Tuning a minibinder against an Adineta t-SNARE protein

The target, a t-SNARE coiled-coil homology domain-containing protein from Adineta, or possibly one domain of it: MEDLIEDTRRREYEIQSHCNEARTIGMETLYSLSHQGEQLKNIKTGLTTVDATLIDTKQNINRLKGVTQRVVDSVRMKFHRKVFSKILLSSTKKQRLVSTSSPQTRSSSPKLIRHNIPSTMSFPDGPIDATLDDFNNAIQSLKGIALEINDQLTIQAETIKDIQGQINHSTMSIEQQNTEIRKIYS

The starting binder, 70 residues long: PKSSPSARKNALELLEIVKSLPKTLAKLKDEAKDSDSDSSSSLYKSANKIFNRVIEEIFDFLDFREEIEK

A model of the two together, with the target as the first chain:
Amino acid sequence: MEDLIEDTRRREYEIQSHCNEARTIGMETLYSLSHQGEQLKNIKTGLTTVDATLIDTKQNINRLKGVTQRVVDSVRMKFHRKVFSKILLSSTKKQRLVSTSSPQTRSSSPKLIRHNIPSTMSFPDGPIDATLDDFNNAIQSLKGIALEINDQLTIQAETIKDIQGQINHSTMSIEQQNTEIRKIYS
Amino acid sequence: PKSSPSARKNALELLEIVKSLPKTLAKLKDEAKDSDSDSSSSLYKSANKIFNRVIEEIFDFLDFREEIEK
């Protein structure tokens, strides 16, 4: 009986250790996704500026079309290179977000655990095994991290779709305006 | 017994969330560009691996405790 109790505690300790590792890697993933999210937001803001620039007068539009096309091409290249290859590989050499990022950087702080779990946990008060309570808390922490990763992936997928649509729309507008201007200047 | 069913319920919820992560990542990759054949983040890959391993260990442990309590 005591051998079985000791074996049980050893297994629980090992699982807690692996839960802590999962939490660390999950938080690093969240920080990487949050950084990608800021890059995507900046790209989207830049594309809004491009669209506003396309409204100018015909003469200014000719000059801006040249600059605008270079910006759109640059954004497309950054998209291709950074979003697929490097942002998803965010730890390109040694960035594990261990160096300075707090786990309480806003994305980990939203308390998804609060949204889903705190009031609905139904474990009895005072189980004799306090390790089981710690175990449930570790599971809840991992749930929060996994939910936030999923939310970030979903939001970024939608943002990328919007950016690609905006790039395509801006490109078509430039081509249409070029055609119109060539007709005017015969 | 009450703690064990609660832990099992919580582990099932974690498993469902973790199962959805590859699907959501695939949606992100589709939206960004399909032509990158090999663009999985090493951090995401590591997180997915450790989460699934821990979930499996949790279920095995809960099954072990239930057998002892019989």

The site is formed by helical stretches of the target, from L4 to Q36 and from I128 to Q164. The binder's first helix runs along the later stretch, and its second lies mostly along the earlier one. Every structure and binding outcome here is computed, and none is measured. Each mutant is made from the working design, the best so far, and is compared with it.

1. Binder A7, in the first helix, only grazes target L132, N136 and I139. What does A7L do to the interaction? It is predicted to tighten it greatly, and this mutant becomes the working design. Leucine packs against target F135 and N136, and the second helix shifts a few contacts too. The longer nonpolar side chain probably fills space that alanine leaves empty.

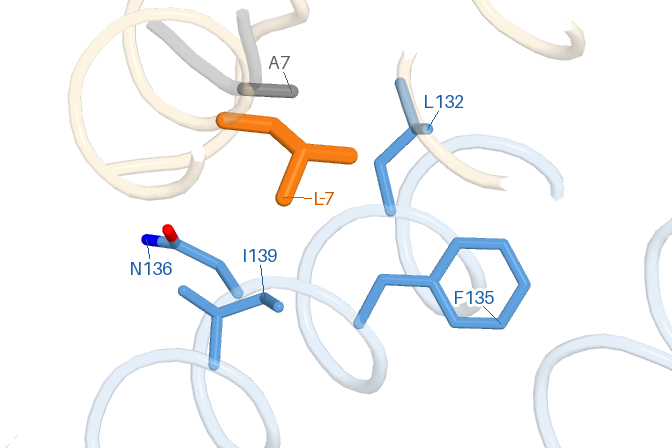
A7L beside target L132, F135, N136 and I139, with the old side chain gray, the new one orange and target residues blue. Dashes in these pictures mark polar contacts in a single prediction; the description keeps to bonds found in a majority of the models.

2. Binder L7 rests on target F135 and N136, and E31, late in the first helix, on target A157, I160 and K161. F51, in the second helix, spans target A22, G26, L142, I145 and A146. Weaker or stronger: the binder with L7N+E31R+F51L? Much weaker, by prediction, so it is dropped. N7 hardly reaches the target, and L51 keeps only target L142. R31 forms a salt bridge with target E158 but sits near the positive K161. Lost packing at 7 and 51 is a likely cause, though the three effects cannot be separated.

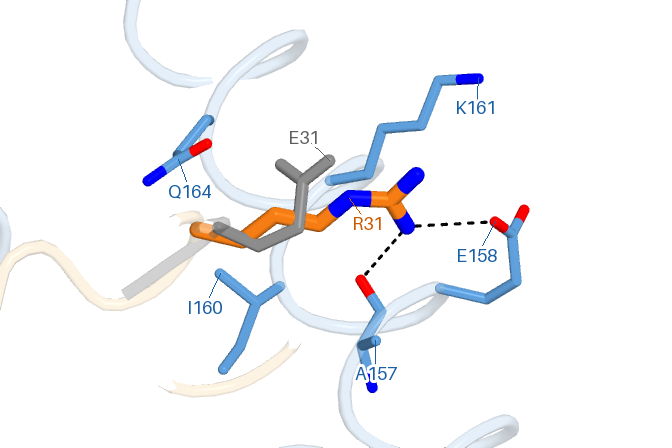
E31R with target A157, E158, I160, K161 and Q164.

3. Binder V18, in the first helix, has no steady contact with the target. Does V18T improve affinity? No, predicted affinity is steady, and valine stays. Threonine finds no lasting partner either, which may be why it matters little, although some contacts come and go elsewhere.

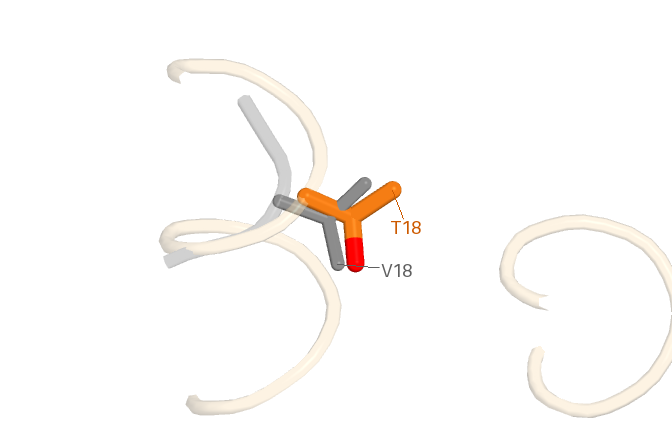
V18T, with no target residue close enough to draw.

4. Binder E31 lies against target A157, I160 and K161. Is binding impaired by E31T? No, it is predicted to be preserved, and the working design is unchanged. Threonine still touches target I160 and K161, with a backbone hydrogen bond to Q164, so the negative charge seems dispensable.

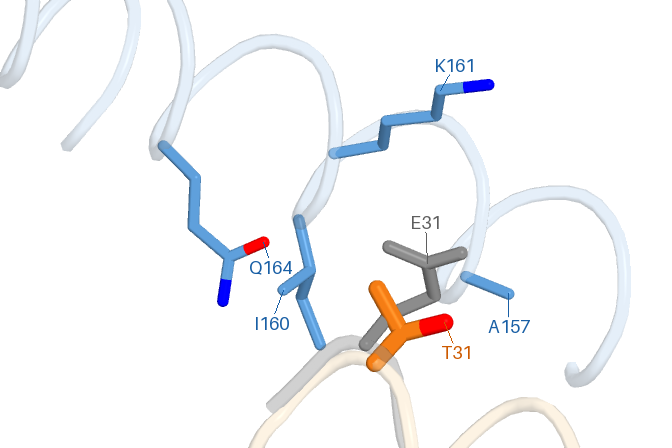
E31T with target A157, I160, K161 and Q164.

5. Binder L7 meets target F135 and N136, E31 meets target A157, I160 and K161, and I68, ending the second helix, meets target L4. Is L7T+E31L+I68M predicted to be the better binder? No, it is predicted far worse and is discarded. T7 hydrogen-bonds to target N136 but loses F135, while L31 keeps target A157 and I160, and M68 keeps target L4. No mutation is isolated here, but both mutants that replace L7 fare badly, which points to the missing leucine.

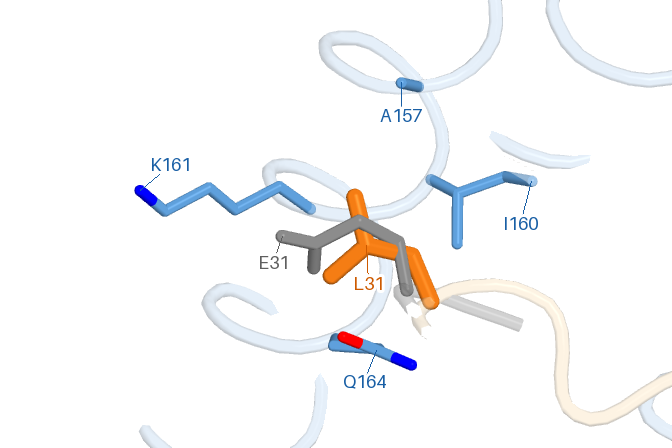
E31L with target A157, I160, K161 and Q164.

6. Binder R65, in the second helix, leans on target L132. What does R65K do to the interaction? Nothing notable: the modelled interaction holds, and arginine stays. Lysine touches target I128 and L132 and forms a salt bridge with D129. Such a bridge may earn little because both charges must give up some contact with water.

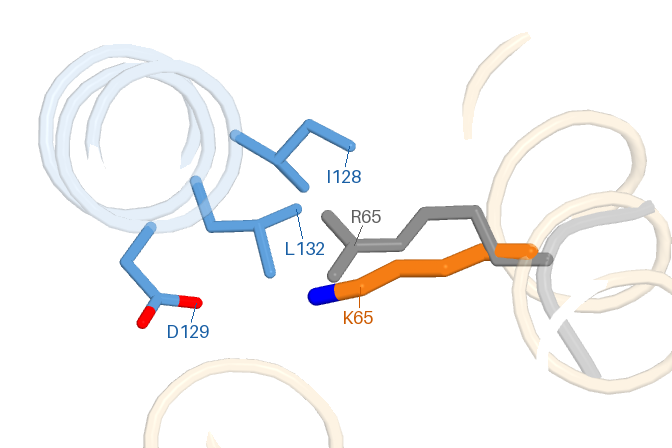
R65K with target I128, D129 and L132.

7. In the binder's first helix, S6 brushes target N136 and S20 brushes target N150. In the second, F64 packs against target T8 and R11. Is the binder weaker or stronger with S6H+S20Y+F64D? Neither, by prediction, and the mutations are not kept. H6 and Y20 remain at the fringe, while D64 forms a salt bridge with target R11. The charge pair may make up for the lost ring, though the mutations could mask one another.

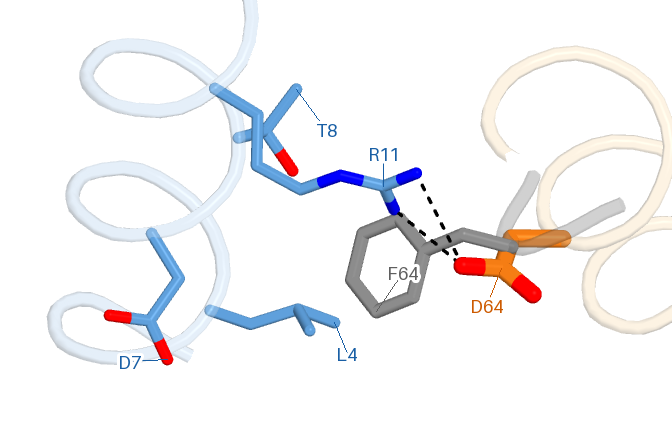
F64D with target L4, D7, T8 and R11.

8. Binder L28, in the first helix, sits against target Q156 and A157. Does L28F improve affinity? Yes, computed affinity improves, and F28 joins the working design. The ring keeps both contacts and adds target L153 and I160, while binder Y44 settles against target T29 and L33. Broader cover of nonpolar surface probably explains the gain.

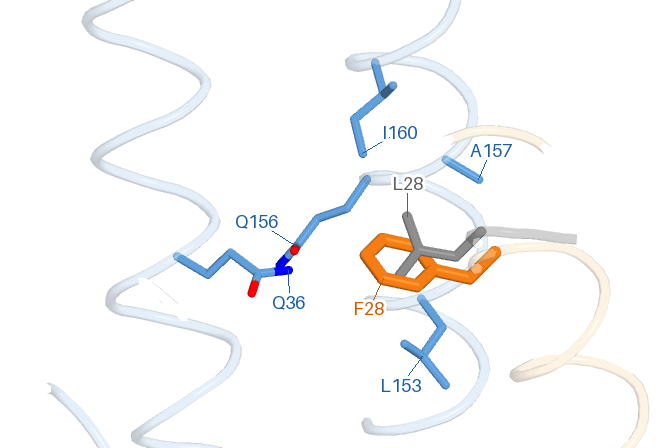
L28F with target Q36, L153, Q156, A157 and I160.

9. Along the binder's first helix, T24 hydrogen-bonds to target N150 and packs against it and L153. Binder E31 touches target A157 and K161, and A32 skims target F84 and I160. Is binding impaired by T24N+E31V+A32S? Not at all: predicted binding is enhanced, and all three are carried forward. N24 keeps the hydrogen bond and target L153, V31 adds target I160, and S32 makes only faint contact. Valine's nonpolar packing may help, but the credit belongs to the set.

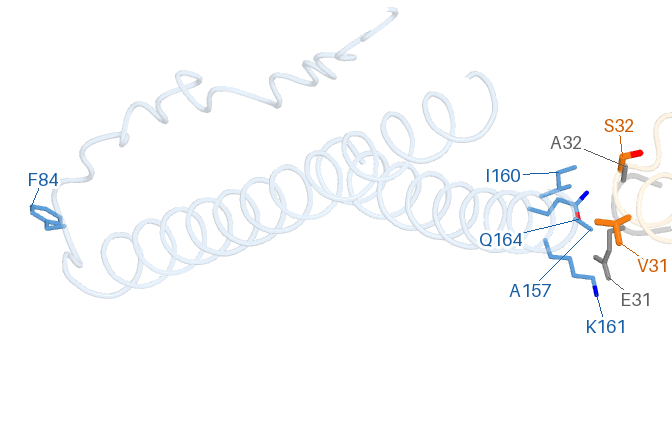
E31V and A32S with target F84, A157, I160, K161 and Q164.

10. Binder P1, in the opening loop, makes no lasting contact with the target. Is P1S predicted to be the better binder? No, it is predicted comparable, so proline remains. Serine also stays unengaged, as might be expected at a loose chain end.

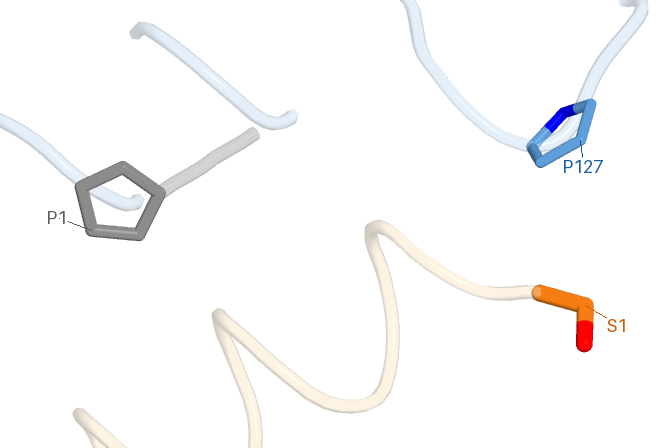
P1S near target P127, with the old binder laid onto the new pose.

11. Binder V18 now just grazes target A146. What does V18T do to the interaction in this setting? The predicted interaction holds, and the mutation is again left out. Threonine makes no steady contact, which suggests that this position contributes little to the interface.

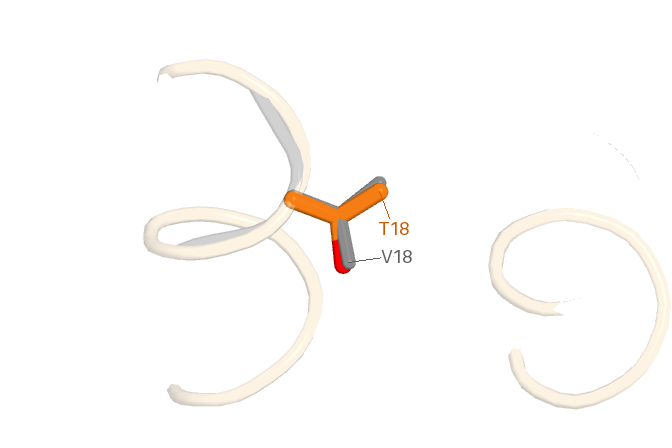
V18T, with the old binder laid onto the new pose and no target residue near enough to draw.

12. Binder S3, in the opening loop, lightly touches target L132 and N136. Weaker or stronger: the binder with S3K? Neither is predicted, and serine stays. Lysine lies against target L132 and D133 and forms a salt bridge with the latter. A charge pair made from a presumably mobile loop may be worth little.

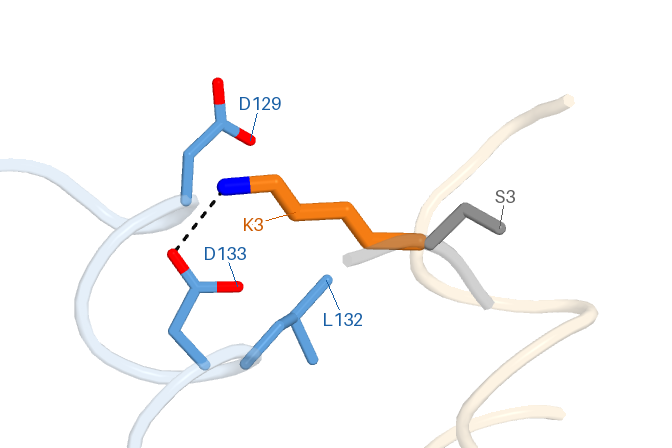
S3K with target D129, L132 and D133.

13. Binder F61, in the second helix, nestles among target R11, E12, I15, L132 and F135. Does F61Y improve affinity? No, modelled affinity is level, so phenylalanine is retained. Tyrosine gains a hydrogen bond to target E12, loses L132 and keeps the rest. The ring common to both residues probably does most of the work.

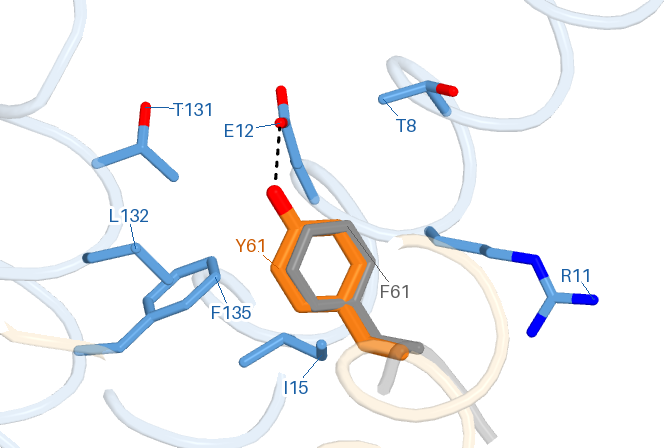
F61Y among target R11, E12, I15, L132 and F135.

14. Binder A47, in the second helix, scarcely reaches target I25 and T29. Is binding impaired by A47M? No, it is expected to stay about the same, and the mutant is set aside. Methionine packs against target I25, G26, T29 and I149, while binder Y44 loses target L33. The contacts do not explain why the extra packing brings no gain.

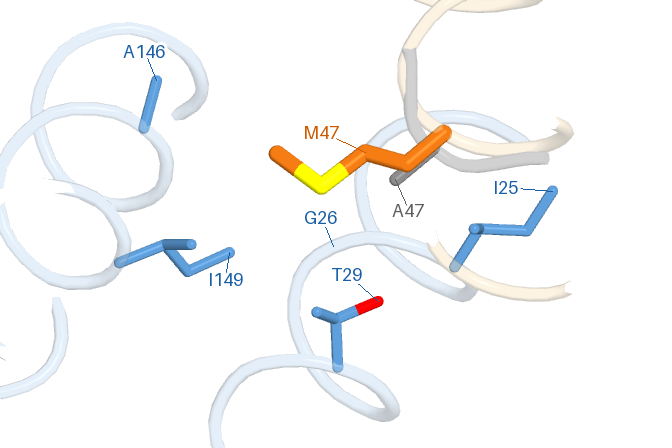
A47M with target I25, G26, T29, A146 and I149.

15. Binder L43, early in the second helix, rests on target E28 and T29. Is L43K predicted to be the better binder? No, it is predicted comparable, and leucine stays. Lysine only skims target I25, E28, T29 and S32, so the leucine's packing at this edge appears to count for little.

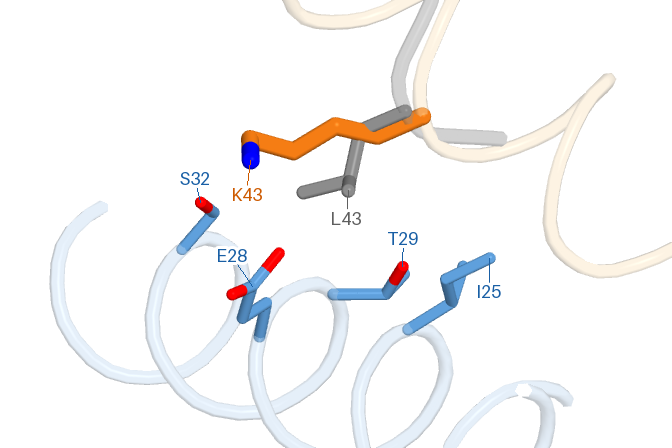
L43K with target I25, E28, T29 and S32.

The best design overall carries A7L+T24N+L28F+E31V+A32S and is predicted to bind far better than the start, with a confidently modelled interface: PKSSPSLRKNALELLEIVKSLPKNLAKFKDVSKDSDSDSSSSLYKSANKIFNRVIEEIFDFLDFREEIEK

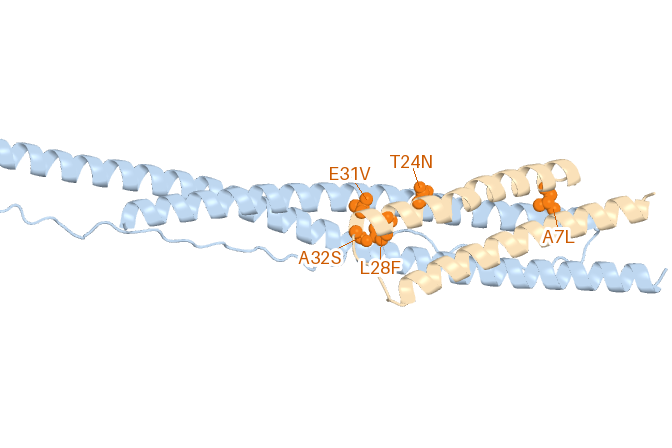
The final complex, with the target pale blue, the binder pale orange and side chains that differ from the start as orange spheres.

The predictions favor a binder with substantial nonpolar side chains toward both ends of its first helix: leucine at 7 against target F135 and N136, and phenylalanine at 28 across target L153, Q156, A157 and I160. They also favor binder N24, V31 and S32 as a group. In between, binder L14, I17, L21 and L25 continue the nonpolar stripe, N10 hydrogen-bonds to target N136 and Q140, and E13 pairs with target K143, although no mutant tests these positions.

On the second helix, binder I50, F51, V54, I58 and F61 cover the surface around target I15, H18, A22, F135 and L142. Either phenylalanine or tyrosine serves at 61. The predictions argue against small or polar residues at 7 and, less certainly, against shrinking F51, a change seen only alongside others. They offer no clear reward for new salt bridges from binder positions 3, 64 or 65, for methionine at 47, or for the mutations tried at 1, 18 and 43.